# Mutating a minibinder against TsaE

The target was the tRNA threonylcarbamoyladenosine biosynthesis protein TsaE from an Opitutae bacterium: MSLEDLTKTPFLSRSEEETGIFAKKLAEALKPNTVLLLRGEVGAGKTFFSSHIAKNFGADELTSSSFACVAAHAGRWNVIHCDFYRKRATQSFFDTEIEPHLAPPWLLLIEWPERMAEREMIAGNEALDVHIQREGTGKRKITVARVN

The starting design was a 70-residue minibinder: LKSLTVKPVNPALPENITLYWDDEEGEYYLDFGDGNEDNYIYVPPEEITDDEYFVIDGVTFYLDEPLPSL

Here is the predicted structure of the unmutated complex.
Amino acid sequence: MSLEDLTKTPFLSRSEEETGIFAKKLAEALKPNTVLLLRGEVGAGKTFFSSHIAKNFGADELTSSSFACVAAHAGRWNVIHCDFYRKRATQSFFDTEIEPHLAPPWLLLIEWPERMAEREMIAGNEALDVHIQREGTGKRKITVARVN
Amino acid sequence: LKSLTVKPVNPALPENITLYWDDEEGEYYLDFGDGNEDNYIYVPPEEITDDEYFVIDGVTFYLDEPLPSL
């Protein structure tokens, strides 16, 4: 399934199992050195989705460390997981805590990207926006779009 | 602006942590004692509604004083 197919229409997931399957399909379609910007309300499933993406590249489990917002995981790709829910991520923060981990091939997963102080932090990179919305009883609407 | 000391129930953290209010962001933040903005932890006001304690990411913090009115 191509990235173009995955970005044409929103995916309507009926369960965690279907969400995980979609995450794997997206992961298989990614180019290396890509940024995934994950948006959604608290409880929308961003970390669940991120973990299923990361598993495709050999990262067994993504967890939030107590008050740490960046975690790097070695595997077939270098997966860097960021959660900015409680952070006002500046260029200085990016340069000191994130950029040193970006040795190709890499994947950068950013939850709460709207908390980044400057969108230029990721400028010049391939980027996708993943929006996860609750749609009632265990259901999710997942929209993947290219960021130009 | 206004700040107060909070005490975490976690031996790996400093005993005294300062809670500030950020007018621009409309949120609190925790300063773990280094004054480095890159290490601040922001907390939405709806997560700190009790005068005695609050819980952030599974860590309990006790307040020495009630939060000031905003």
């Amino acid at each position: 399934m191509s990235l173009e197919d995955l970005t044409k229409t929103p995916f309507l997931s009926r369960s965690e199992e279907e969400t995980g399957i979609f995450a794997k399909k997206l992961a298989e379609a990614l180019k290396p050195n890509t940024v995934l910007l994950l948006r959604g309300e608290v409880g929308a499933g961003k970390t669940f989705f991120s973990s299923h993406i990361a598993k495709n590249f050999g990262a067994d489990e993504l967890t939030s460390s107590s008050f740490a917002c960046v975690a790097a995981h070695a595997g077939r790709w270098n997966v860097i997981h960021c959660d900015f829910y409680r952070k006002r991520a500046t260029q200085s923060f990016f340069d000191t805590e994130i950029e040193p981990h970006l040795a190709p091939p890499w994947l950068l997963l950013i939850e709460w990207p709207e908390r980044m102080a400057e969108r230029e932090m990721i400028a010049g990179n391939e980027a996708l926006d993943v929006h996860i919305q609750r749609e009632g009883t265990g259901k999710r609407k997942i929209t993947v779009a290219r960021v130009n | 602006l206004k700040s107060l000391t909070v005490k975490p129930v976690n031996p790996a953290l400093p005993e005294n942590i300062t809670l500030y209010w950020d007018d621009e962001e409309g949120e609190y933040y925790l300063d773990f004692g280094d004054g480095n903005e890159d290490n601040y932890i922001y907390v939405p006001p709806e997560e700190i509604t009790d005068d005695e304690y609050f819980v952030i990411d599974g860590v309990t913090f006790y307040l020495d004083e009630p939060l000031p009115s905003l």

The site centered on target loop residues Phe67, Tyr85, Arg86, Lys87 and Arg88. Binder Tyr42, on strand 4, paired backbone to backbone with target Arg86. Hydrophobic binder side chains gathered around target Phe67, while acidic ones met the arginines.

All structures and outcomes here are predictions from a structural model, plausible but untested by experiment. Each variant was built on and compared with the parent sequence, meaning the best design up to that point. Residues belong to the binder unless assigned to the target.

## E27L/P44I/D57N

Glu27 and Asp57 formed salt bridges with target Arg88 and Arg86, respectively, and Pro44 rested against target Tyr85. The variant ranked far lower and could not be placed reliably on the target. Removing negative charges from opposite the arginines was a likely cause.

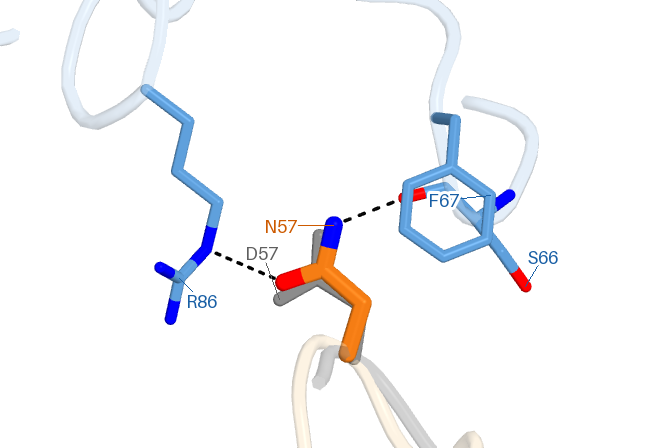
D57N near target Ser66, Phe67 and Arg86, with the old side chain in gray, the new one in orange and target residues in blue. Only one of the repeated predictions is pictured each time, with dashes for its possible hydrogen bonds; a bond that most other predictions lack is treated as absent in the text.

## L13I/D38P/N39L/I41T

Asp38 hydrogen-bonded to target Lys87, Thr90 and Ser92, and Ile41 lay against target Phe67 and Arg86. Leu13 and Asn39 grazed target Phe67 and Lys87, respectively. These mutations were predicted to impair binding severely, and no dependable complex emerged. Proline may have disrupted the loop's hydrogen bonding, while threonine put a polar group in a hydrophobic patch.

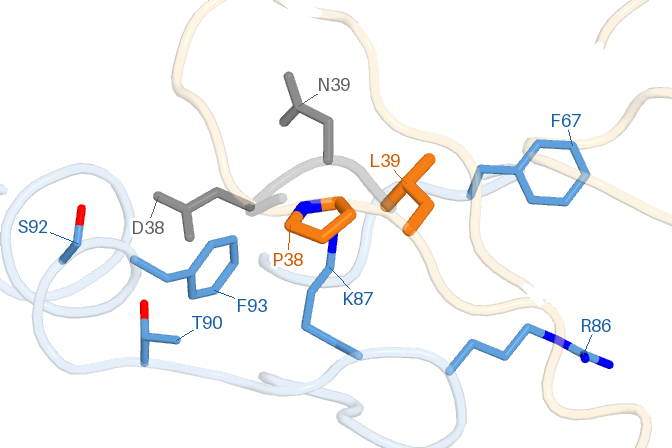
D38P/N39L overlaid on the parent's pose, near target Lys87, Thr90, Ser92 and Phe93.

## E27P/D38K/F61N

Glu27 paired with target Arg88, Asp38 bonded to target Thr90 and Ser92, and Phe61 touched target Phe67. Predicted binding diminished sharply, leaving the binder's placement uncertain. Proline fits strands poorly, lysine reversed a charge and asparagine removed an aromatic ring; any of these could have contributed.

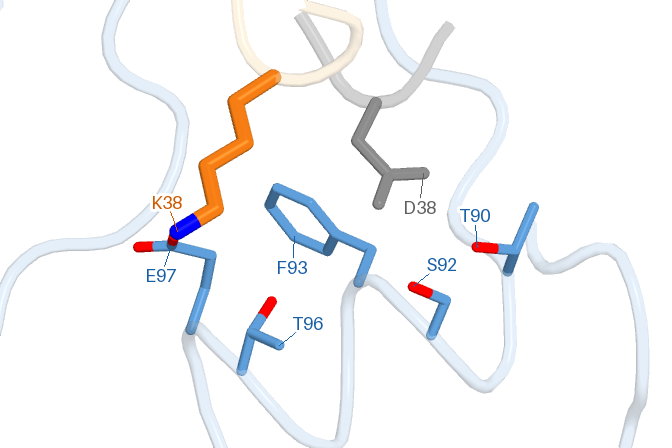
D38K superimposed on the parent's pose, beside target Thr90, Ser92, Phe93 and Thr96.

## E25Y/D38N/P44M/I56V

Glu25 made a salt bridge with target Arg88, and Asp38 engaged target Thr90, Ser92 and Phe93. Pro44 met target Tyr85, while Ile56 met target Phe67 and Arg86. This variant ranked higher and became the parent sequence.

Tyr25 lay against target Arg88, as aromatic rings often do with arginine. Asn38 gave up target Thr90 but added hydrogen bonds to target Thr96 and the backbone of target Phe93. Val56 kept the same partners, Met44 brushed target Tyr85 and Arg115, and Tyr42 gained contact with target Lys87. Unlike aspartate, asparagine has a side chain that donates hydrogen bonds, which may have helped, though no mutation was tested alone.

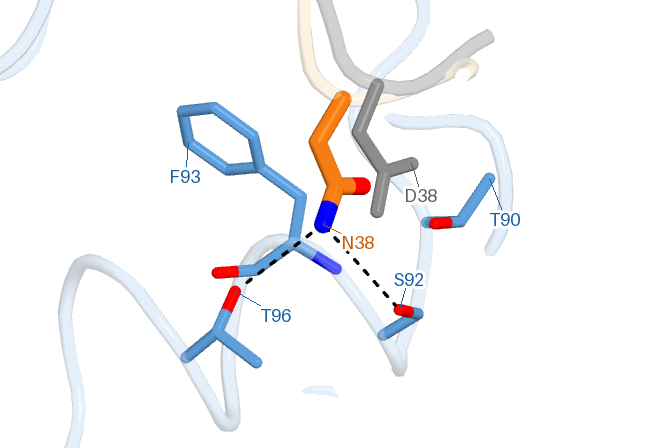
D38N with target Thr90, Ser92, Phe93 and Thr96.

## L13G/E27Q/I41L/Y42W

Leu13 skimmed target Phe67, Glu27 bridged target Arg88 and Arg115, Ile41 contacted target Phe67 and Arg86, and Tyr42 ran along target Arg86 through Arg88. The result ranked far below the parent sequence, without a trustworthy docked structure. Neutralizing Glu27 while reshaping strand 4 probably disturbed both charge pairing and fit.

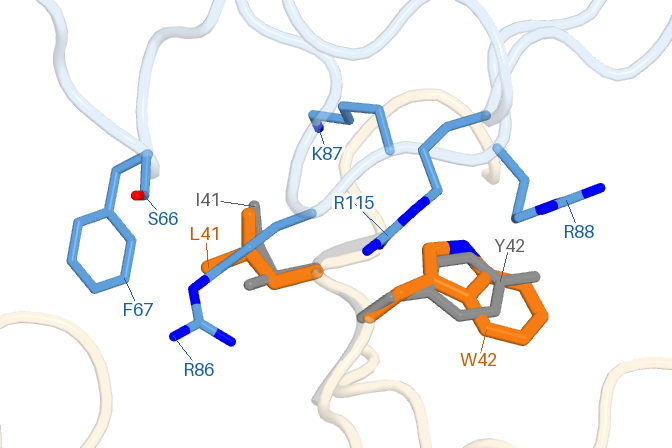
Y42W/I41L beside target Phe67, Arg86, Lys87 and Arg88.

## L4V/L19I/Y20R/G26K

Leu4, Leu19, Tyr20 and Gly26 sat in strands 1 to 3, with no lasting contact with the target. Together, the mutations were predicted to improve binding, and they were carried forward. The new residues also stayed off the target, and Phe32 lost its contact with target Phe67. The contacts did not explain the gain; an effect on the binder's fold was one possibility.

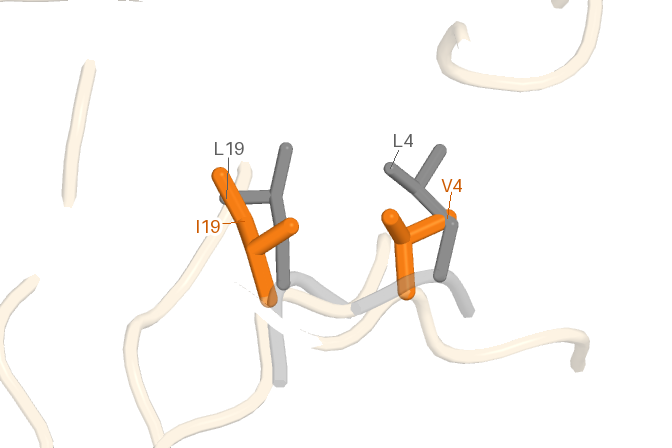
L4V/L19I, with no target residue near enough to draw.

## V9S/D23E/S69N

Loop residues Val9, Asp23 and Ser69 had no regular partners on the target. The ranking was essentially unchanged, so the parent sequence was retained. Their replacements found no partners either, consistent with the neutral result.

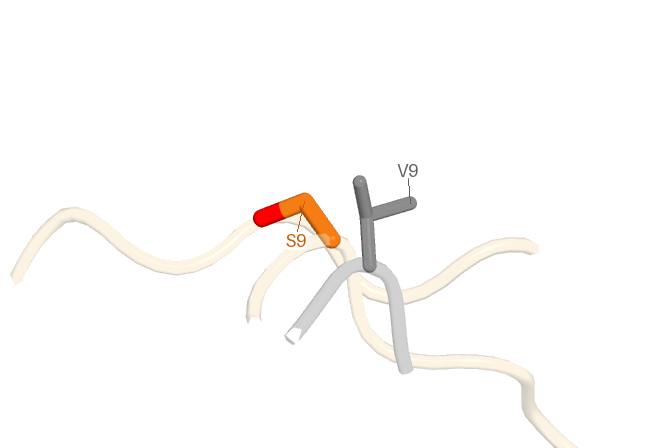
V9S, with no target residue within drawing range.

## Y25W/Y40F/E47Q

Tyr25 leaned on target Arg88, the Tyr40 backbone bonded to target Lys87, and Glu47 formed a salt bridge with target Arg86. This combination was predicted to diminish binding.

Trp25 reached target Arg88 and Arg115, Phe40 kept the backbone bond, and Gln47 held target Arg86 by hydrogen bonding alone. Glu24 took over from Glu27 in pairing with target Arg88. The lost salt bridges may have outweighed the new contacts.

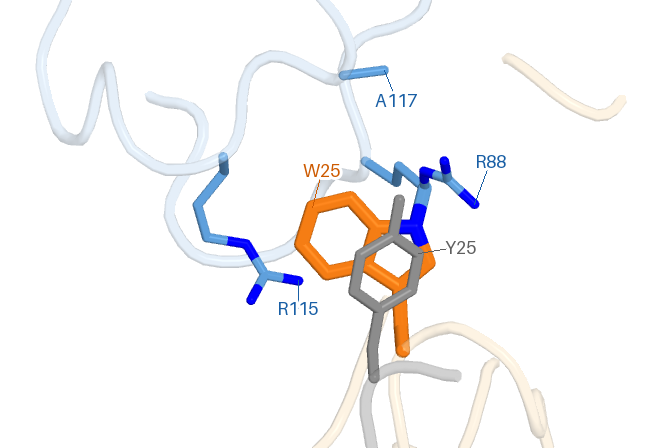
Y25W with target Arg88, Arg115 and Ala117.

## E27Q/Y42M/M44I/E47D

Glu27 and Glu47 paired with the target's arginines, Tyr42 lined target Arg86 through Arg88, and Met44 lightly met target Tyr85 and Arg115. The variant ranked much lower, and its position on the target was unresolved. Losing a charge and a ring while shortening an acid plausibly left the basic loop poorly supported.

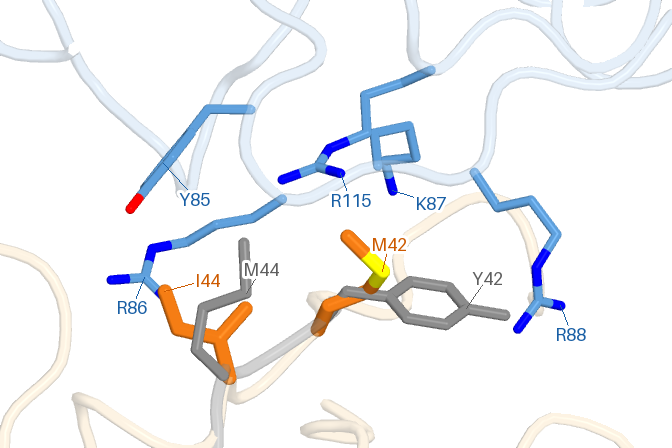
Y42M/M44I near target Tyr85, Arg86, Arg88 and Arg115.

## L13V/E27N/M44Y/F61Y

Leu13 and Phe61 flanked target Phe67, Glu27 bridged target Arg88 and Arg115, and Met44 just reached target Tyr85. The mutations were predicted to impair binding greatly.

Tyr44 settled against target Tyr85 and bonded to its backbone, and Asp57 gained a hydrogen bond to target Ser66. However, Val13, Tyr61 and the unchanged Val59 no longer held target Phe67, and Asn27 merely grazed target Arg115. The additions apparently could not replace the hydrophobic packing and salt bridges.

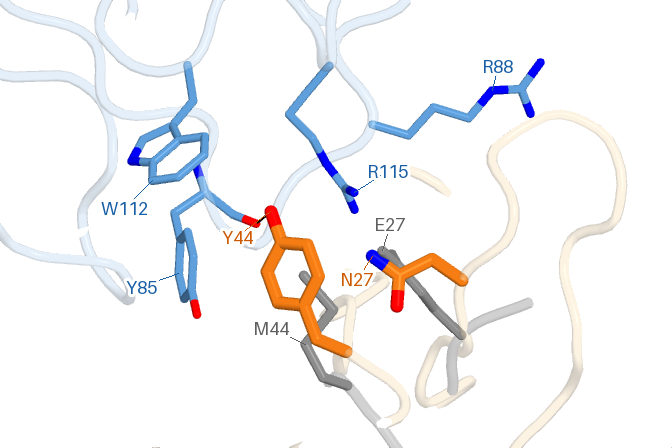
M44Y/E27N with target Tyr85, Arg88, Trp112 and Arg115.

## Y25F/I41F/V56L

Tyr25 contacted target Arg88, while Ile41 and Val56 both nestled against target Phe67 and Arg86. This variant ranked lower. Both phenylalanines kept their predecessors' partners, but Leu56 made only glancing contact. Packing was also lost between Tyr42 and target Lys87, and between Asp57 and target Arg86. Extra bulk at positions 41 and 56 may have spoiled a close fit.

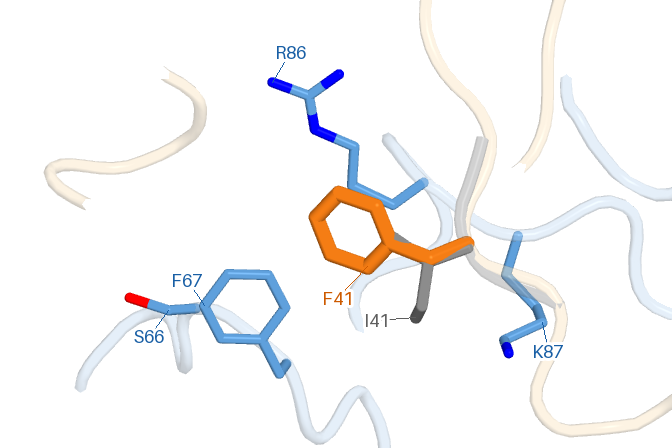
I41F beside target Ser66, Phe67, Arg86 and Lys87.

## N39R/Y40D/Y42W

Asn39 brushed target Lys87, and the backbones of Tyr40 and Tyr42 bonded to target Lys87 and Arg86, respectively. Predicted binding was greatly diminished. The new residues preserved these contacts, so the interface offered no clear explanation.

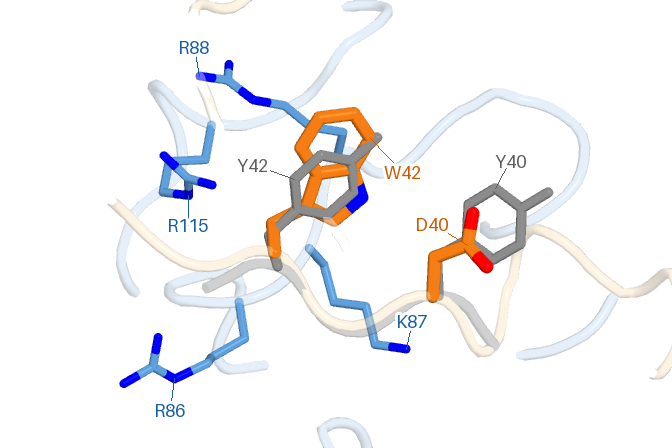
Y42W/Y40D with target Arg86, Lys87, Arg88 and Arg115.

## I41V/E47W/V59H/F61V

Ile41, Val59 and Phe61 clustered around target Phe67, and Glu47 paired with target Arg86. The design ranked far lower and yielded no credible binding arrangement. Smaller or more polar side chains probably eroded the hydrophobic cluster, and tryptophan could not supply the salt bridge.

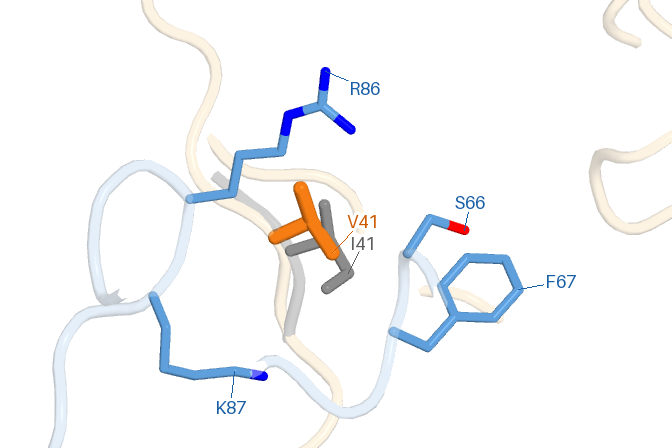
I41V near target Ser66, Phe67, Arg86 and Lys87.

## E27D/Y42F/V43A

Glu27 reached target Arg88 and Arg115, Tyr42 followed target Arg86 through Arg88, and Val43 skimmed target Arg86. The changes were predicted to impair binding markedly.

Asp27 still paired with target Arg88 but lost target Arg115, while Phe42 and Ala43 kept the earlier contacts. The acid's shorter reach may have mattered, as may the missing hydroxyl or alanine's weaker preference for strands.

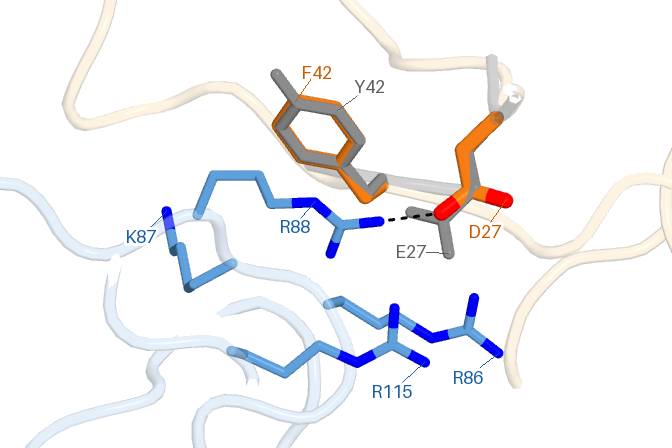
Y42F/E27D beside target Arg86, Lys87, Arg88 and Arg115.

## E24W/L63I/P68S

Glu24 and Pro68 lay in loops and Leu63 in strand 6, none consistently touching the target. The mutations were predicted to boost binding and entered the parent sequence. None of the replacements engaged the target, and Tyr42 lost contact with target Lys87, leaving the gain unexplained.

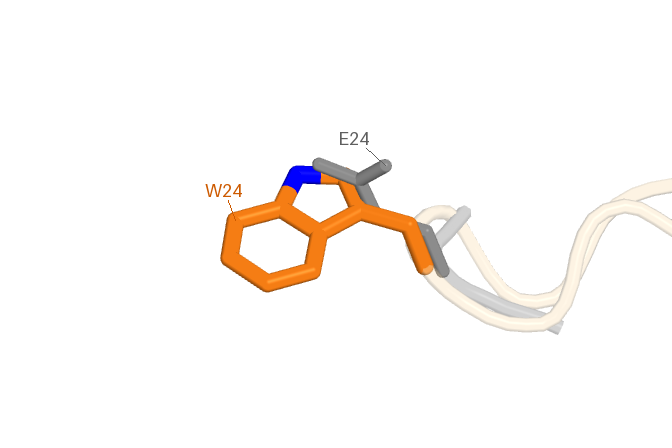
E24W, with no target residue close enough to show.

## E27V/N38G/N39E/V59I

Glu27 bridged target Arg88 and Arg115, and Asn38 contacted target Lys87, Phe93 and Thr96. Asn39 grazed target Lys87, while Val59 met target Phe67. This variant ranked much lower, with no reliable placement. Valine removed a charge and glycine an entire side chain, either of which could have undermined the interface.

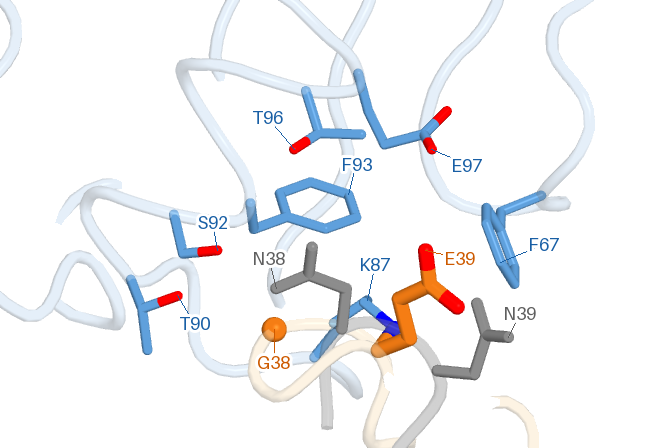
N38G/N39E near target Lys87, Ser92, Phe93 and Thr96.

## N10D/T18S/E52T

Asn10 and Glu52 in loops, and Thr18 in strand 2, lacked persistent target contacts. The variant ranked higher and was kept. The new residues remained outside the interface, but Met44 now sat more fully against target Tyr85. An indirect adjustment may have helped, although the contacts did not reveal how it arose.

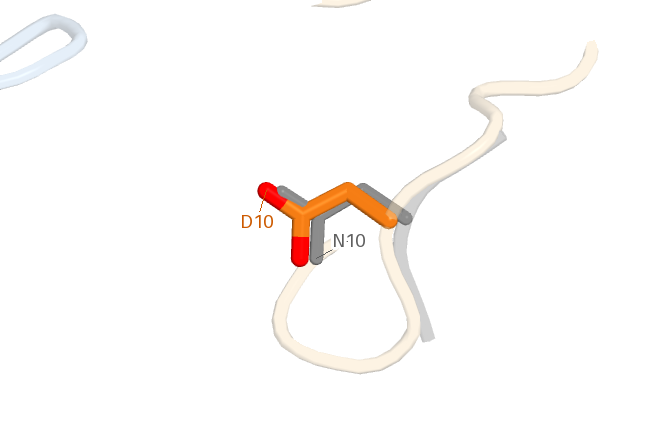
N10D, with no target residue near enough to appear.

## The final design

The best design overall combined E25Y/D38N/P44M/I56V, L4V/L19I/Y20R/G26K, E24W/L63I/P68S and N10D/T18S/E52T. It ranked far higher than the starting design, and its interface was predicted with confidence.

Its sequence was: LKSVTVKPVDPALPENISIRWDDWYKEYYLDFGDGNENNYIYVMPEEITDDTYFVVDGVTFYIDEPLSSL

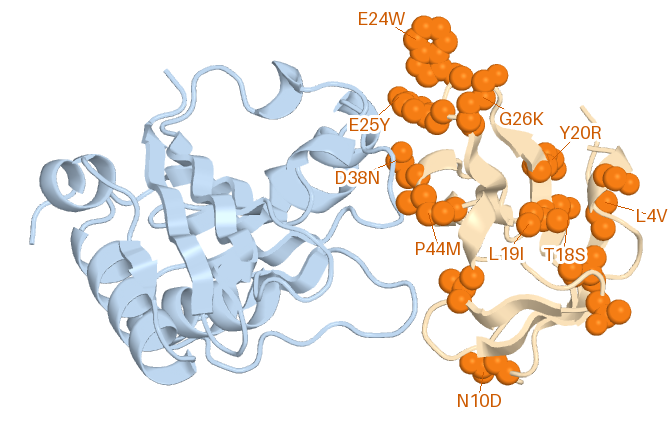
The final complex, with the target in pale blue, the binder in pale orange and side chains that differ from the start as orange spheres.

## What this target wants from a binder

The predictions favored a close-fitting hydrophobic cradle for target Phe67, built from Leu13, Ile41, Val56, Val59 and Phe61. Beside it, the backbones of Asn38, Tyr40 and Tyr42 held target Arg86 and Lys87. Acids complemented the arginines: Glu47 and Asp57 for target Arg86, and Glu27 with the reach for both target Arg88 and Arg115. At the rim, the favored design set aromatic Tyr25 against target Arg88, neutral Asn38 against target Phe93 and flexible Met44 against target Tyr85.

The predictions disfavored neutralizing those acids, shortening the glutamates, or making the cradle more polar or crowded. Every variant that replaced Glu27, Ile41, Tyr42, Glu47 or Phe61 ranked lower, even with a similar residue, although these mutations always came with others. Most accepted mutations lay outside the interface, so the predictions favored preserving this core while varying the scaffold around it.